Client: The target is a bacterial protein containing an HPt, or histidine phosphotransfer, domain. Its sequence, possibly just one domain, is: MNQNIRNSYPAPDFTLLKEMAEGDHDFFMEIISLFLENAPAMVTAMKDSSDNEDLDKLRFVSHKILSDLHIVGIKYAIGTVESIEKSAGIGINERDLVKLAVEMINYGIEDLKKVK

The starting minibinder has 72 residues: MSLSERLIERLARNAIEAIRERRRSDGREGRRLERRIEGLTARGTAARMLAYNLDPAEGAEAFRRYVERLAA

What is the site like?

Consultant: It is mostly helical. The target offers hydrophobic M20, F27, I31, L34, F35 and I71, alongside acidic E19, E22, D24, E30 and D68. The binder approaches with its first two helices. All structures and outcomes here are computed, not measured.

Client: The first round tries R10L. In the binder's first helix, R10 forms a salt bridge with target D24 and rests against F27.

Consultant: The modelled interaction gets much weaker, and the binder has no reliable placement. Leucine may suit this partly polar spot poorly, lacking a flat, polar group to lay against F27.

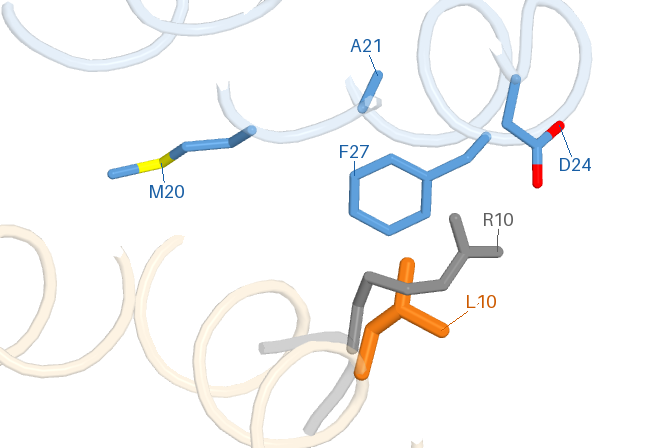
R10L near target D24 and F27, with the old side chain gray, the new one orange and target residues blue. Only one of the repeated predictions is pictured each time, with dashes for its possible hydrogen bonds; the text counts only contacts that most of the models share.

Client: What about L7M with L40F? Binder L7, in the first helix, contacts target M20, F27 and I71; L40, in the second, grazes E22.

Consultant: The pair is predicted to be harmless, without real gain, so the start remains the running best. M7 adds target L17 and I31, F40 leans on E22, and hydrogen bonds appear elsewhere. More contacts need not mean a better interface.

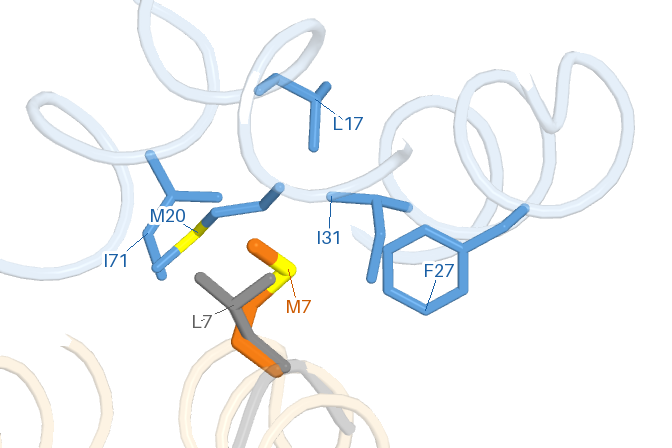
L7M with target L17, M20, F27, I31 and I71.

Client: And L3F with N14T, both in the first helix? Binder L3 nestles among target I31, L34, F35, D68 and I71, while N14 hydrogen-bonds to E22.

Consultant: Together they are predicted to destabilize the complex, leaving its arrangement uncertain. The ring may crowd leucine's niche, or threonine may fall short of E22.

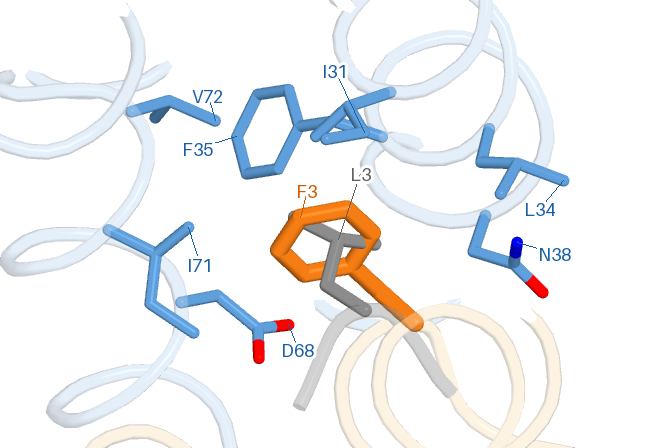
L3F with target I31, L34, F35 and I71.

Client: Suppose binder R10, with its contacts to target D24 and F27, takes the replacement R10H.

Consultant: The modelled interaction is about unchanged. H10 keeps F27 without the salt bridge, so that charge pair looks dispensable. Histidine, like arginine, has a flat, polar group, which may be what leucine lacks.

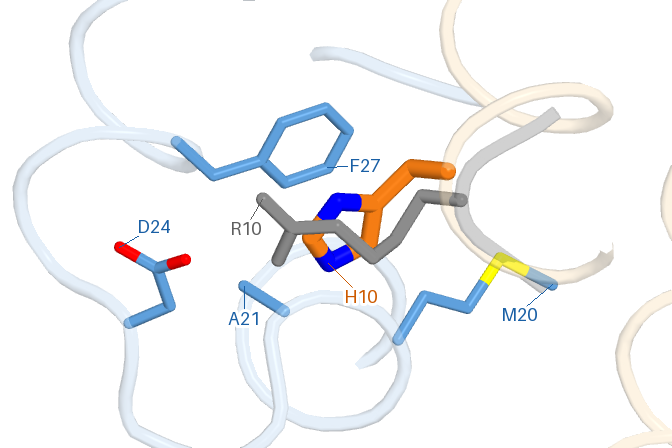
R10H with target D24 and F27.

Client: How does N14H fare, at the binder's hydrogen bond to target E22?

Consultant: The modelled interface deteriorates. H14 finds no lasting partner, and binder L7 loses target I71. Asparagine's bond may help seat the helix.

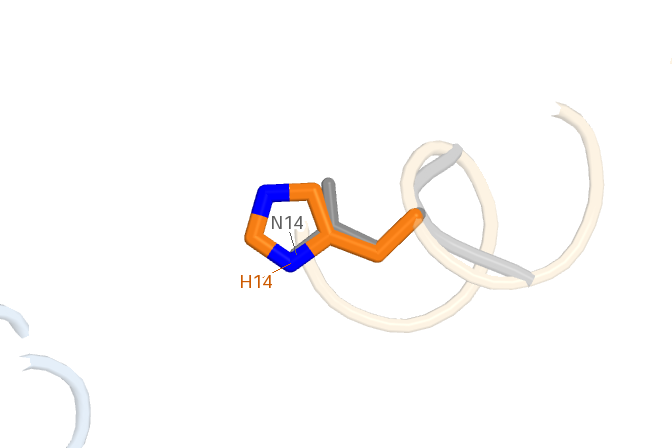
N14H, with the old binder laid onto the new pose and no target residue close enough to draw.

Client: R36E reverses a charge in the binder's second helix, where R36 forms a salt bridge with target E22.

Consultant: It is predicted to be harmless, though no improvement. E36 does not engage the target, suggesting that this bridge contributes little, perhaps because it is exposed to water.

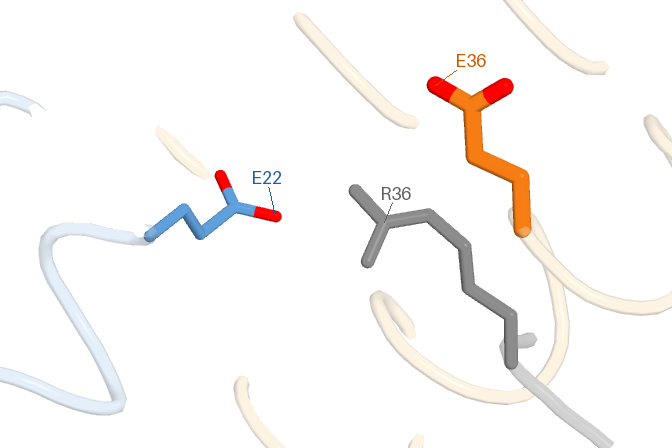
R36E with target E22.

Client: Next is L3Y with A51W. Binder L3 occupies the niche around target I31 and F35; A51, farther along the binder, skims H63 and S67.

Consultant: This is expected to be a weaker binder, and how it docks is unclear. Either large ring could be too bulky.

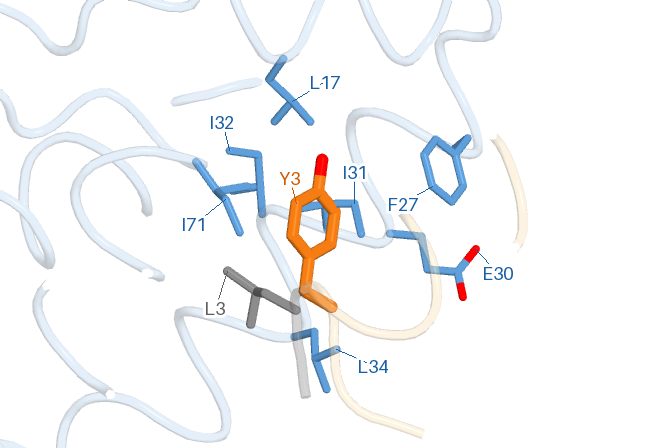
L3Y, laid onto the earlier design's pose, with target F27, I31, L34 and I71.

Client: L7K puts a charge where the binder's leucine meets target M20, F27 and I71.

Consultant: The modelled interaction stays about as strong, but the binder sits differently. K7 forms a salt bridge with target D24 and touches D26, so this does not show that the hydrophobic patch accepts a charge. The start remains the running best.

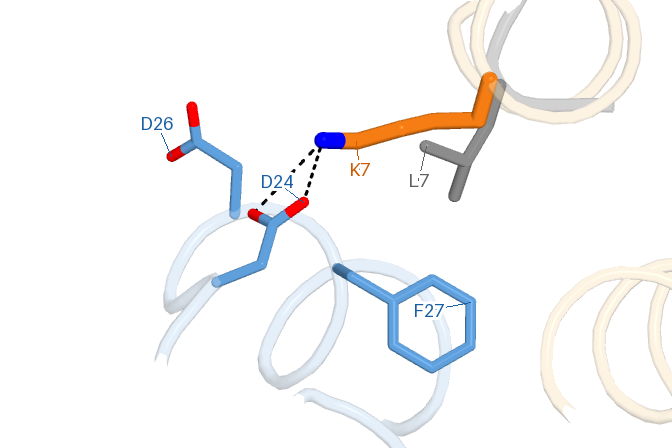
L7K with target D24, D26 and F27, the old binder laid onto the new pose.

Client: And L11K? Binder L11, in the first helix, only brushes target M20.

Consultant: That is predicted to be harmful, with no dependable docking. So slight a contact does not explain it, though leucine might support the binder's own fold.

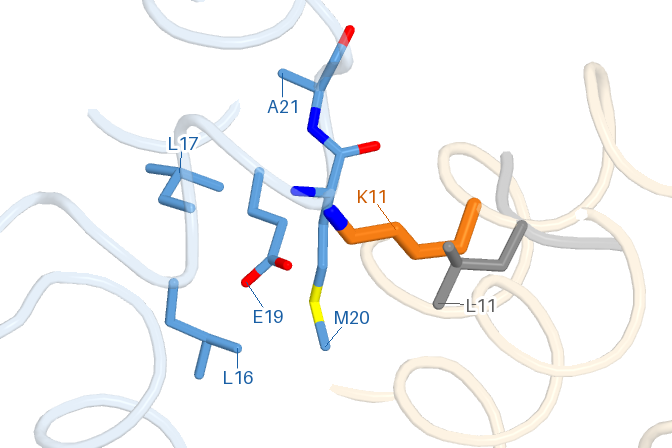
L11K, laid onto the earlier design's pose, with target E19 and M20.

Client: What of L7I with R10H? Binder L7 lies against target M20, F27 and I71, and R10 against D24 and F27.

Consultant: The modelled interface improves, and this becomes the running best. I7 keeps leucine's partners and adds I31, H10 stays on F27, and binder L50 gains S67 and I71. Since R10H alone is neutral, isoleucine's branched shape probably helps, although it may need histidine beside it.

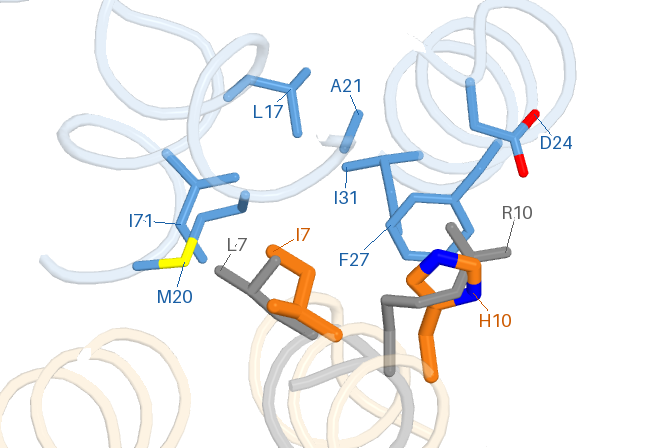
L7I and R10H with target M20, D24, F27, I31 and I71.

Client: From there, take I7V with H10M. Binder I7 touches target M20, F27, I31 and I71, and H10 touches F27.

Consultant: The modelled interaction gets far weaker, without a trustworthy arrangement. Valine may underfill the patch, and methionine lacks the flat, polar group, but their effects cannot be separated.

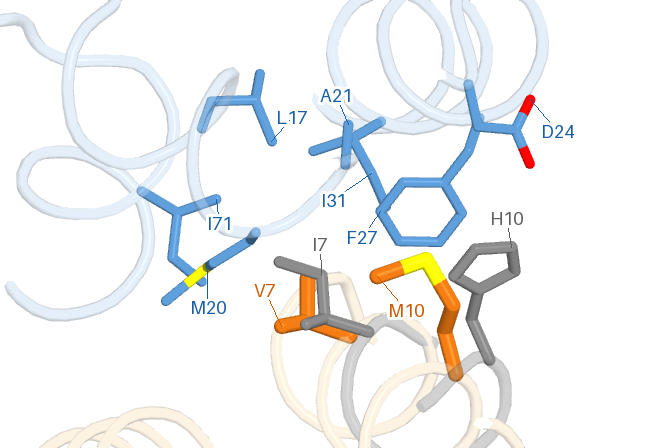
I7V and H10M with target M20, F27, I31 and I71.

Client: How about R6H with L50H? In the first helix, binder R6 bridges to target E30 and lies along F27 and I31. In the second, L50 contacts S67, H70 and I71.

Consultant: They are predicted to destabilize the complex greatly. H6 touches only L34, and H50 only H70. Losing the salt bridge, the hydrophobic cover or both could be responsible.

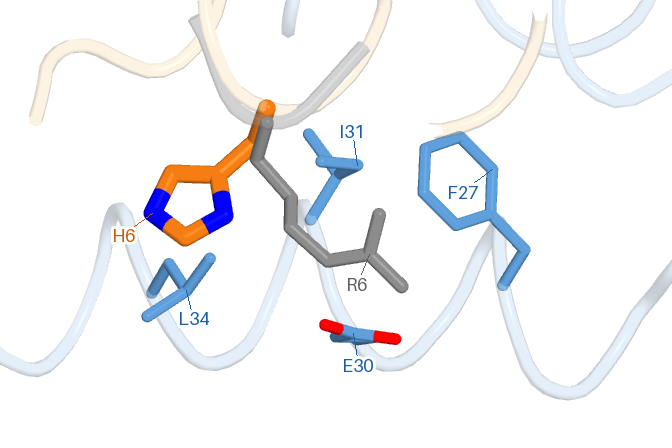
R6H with target F27, E30, I31 and L34.

Client: Then L3I with I7W? Binder L3 sits among target I31, L34 and F35, and I7 beside it on M20 and F27; both reach I71.

Consultant: Expect a much weaker binder, whose position the prediction cannot settle. Tryptophan may be too large, or isoleucine the wrong shape for position 3.

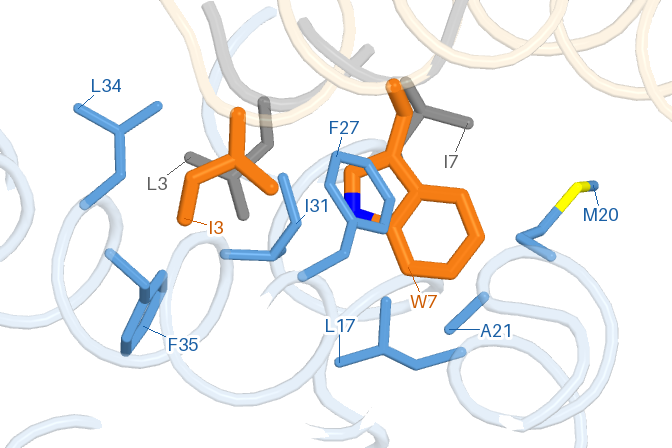
I7W and L3I, laid onto the earlier design's pose, with target M20, F27, I31 and F35.

Client: Consider M1F with H10G. M1, at the binder's nonhelical tip, grazes target L34 and N38, while H10 rests on F27.

Consultant: The modelled interface deteriorates sharply, and no clear docking emerges. Glycine removes the side chain facing F27 and tends to loosen helices, although F1 may share the blame.

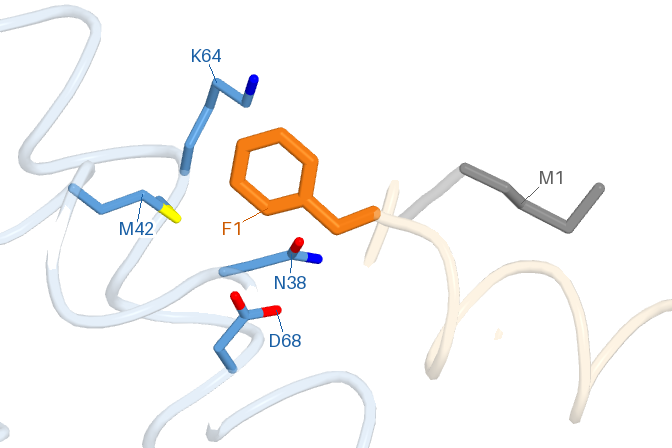
M1F, laid onto the earlier design's pose, with target N38, M42, K64 and D68.

Client: What does R6P do, given binder R6's contacts with target F27, E30 and I31?

Consultant: It is predicted to be very harmful. P6 holds no consistent contact, the binder shifts, and its R43 and L50 lose packing against target E19 and S67, respectively. Proline cannot bridge to E30 and probably distorts the helix.

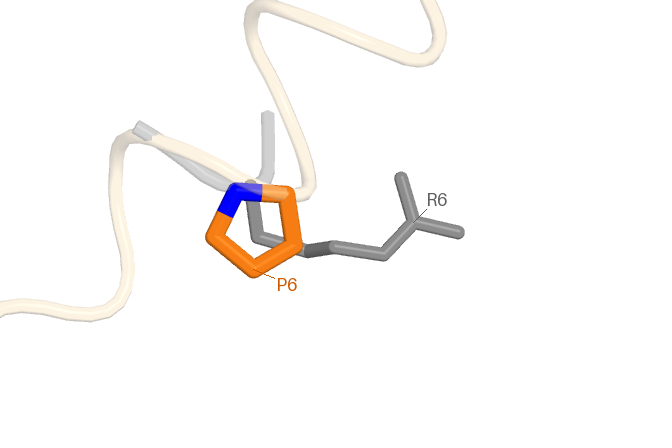
R6P, with the old binder laid onto the new pose and no target residue close enough to draw.

Client: And R6K, for that same arginine on target F27, E30 and I31?

Consultant: The modelled interaction gets weaker. K6 keeps the E30 bridge and I31, but trades F27 for L34, and binder R43 leaves M20. Charge alone seems insufficient; arginine's reach and flat end probably matter too.

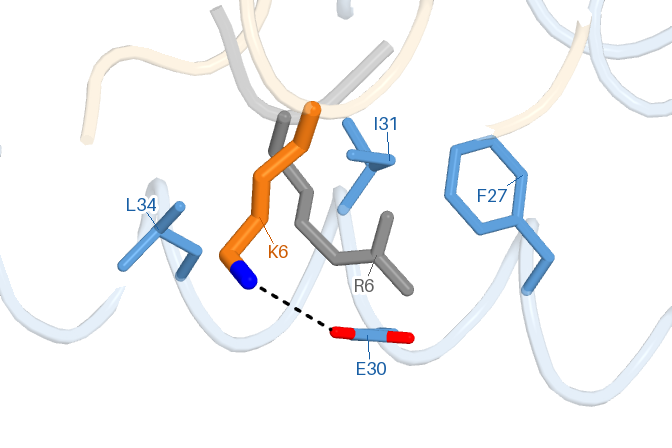
R6K with target F27, E30, I31 and L34.

Client: Now I7K with L11F. Binder I7 covers target M20, F27, I31 and I71, while L11 skims M20 and E22.

Consultant: This is expected to be a far weaker binder, with its placement unresolved. Lysine plausibly suits the hydrophobic patch poorly, but its earlier neutral result in another pose leaves a role for F11 or the altered background.

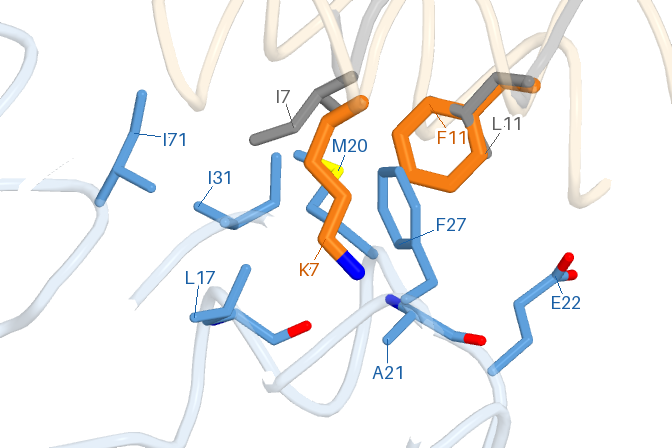
I7K and L11F, laid onto the earlier design's pose, with target M20, E22, F27 and I71.

Client: What about A47L? Binder A47, in the second helix, just reaches target M20.

Consultant: The replacement is predicted to destabilize the complex. L47 meets target I71 and binder L11 gains M20, but L50 loses I71 and R43 loses its hydrogen bond to E19's backbone. Leucine's branched bulk may nudge its neighbors out of place.

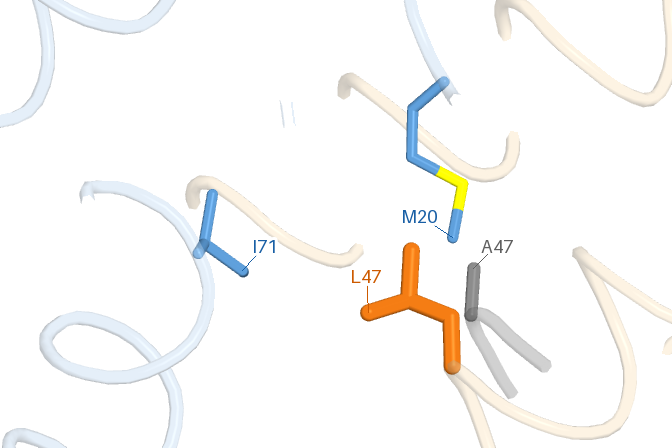
A47L with target M20 and I71.

Client: And A47M, at that same alanine beside target M20?

Consultant: The modelled interface improves greatly, making this the running best. M47 touches both M20 and I71. Binder L50 again loses I71, but R43 retains its backbone hydrogen bond. Unbranched, flexible methionine probably fills a gap that leucine fits awkwardly.

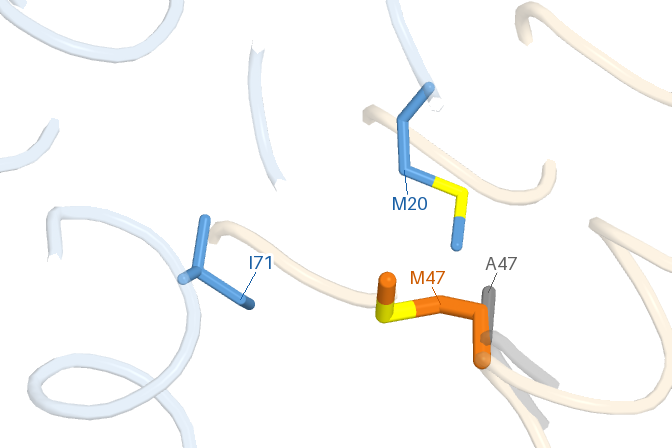
A47M with target M20 and I71.

Client: Which design is best overall?

Consultant: The one carrying L7I, R10H and A47M. It is expected to be a much stronger binder than the start, and its interface is predicted with confidence: MSLSERIIEHLARNAIEAIRERRRSDGREGRRLERRIEGLTARGTAMRMLAYNLDPAEGAEAFRRYVERLAA

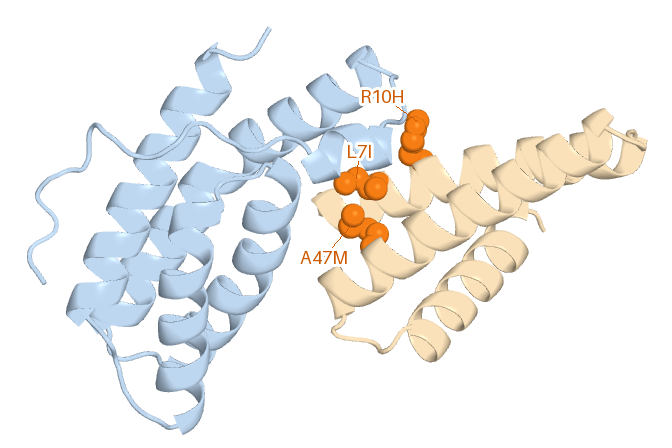
The final complex, with the target pale blue, the binder pale orange and the side chains that differ from the start as orange spheres.

Client: So what does this target want from a binder?

Consultant: The predictions favor well-fitted aliphatic side chains on its hydrophobic surface: binder L3 among target I31, L34 and F35, I7 across M20, F27, I31 and I71, and flexible M47 between M20 and I71. Around these, they favor arginine at binder position 6, spanning target E30 and F27, and histidine or arginine at 10, against F27. Binder R43 engages target E19, M20 and E22, and L50 meets S67 and H70, though neither is changed in isolation. The salt bridges from binder positions 10 and 36 appear optional.

The predictions argue against lysine or proline at binder position 6, leucine at 10 or 47, lysine at 11 and histidine at 14. Aromatic rings at 3 or 7 also look unfavorable, though that evidence comes only from paired replacements.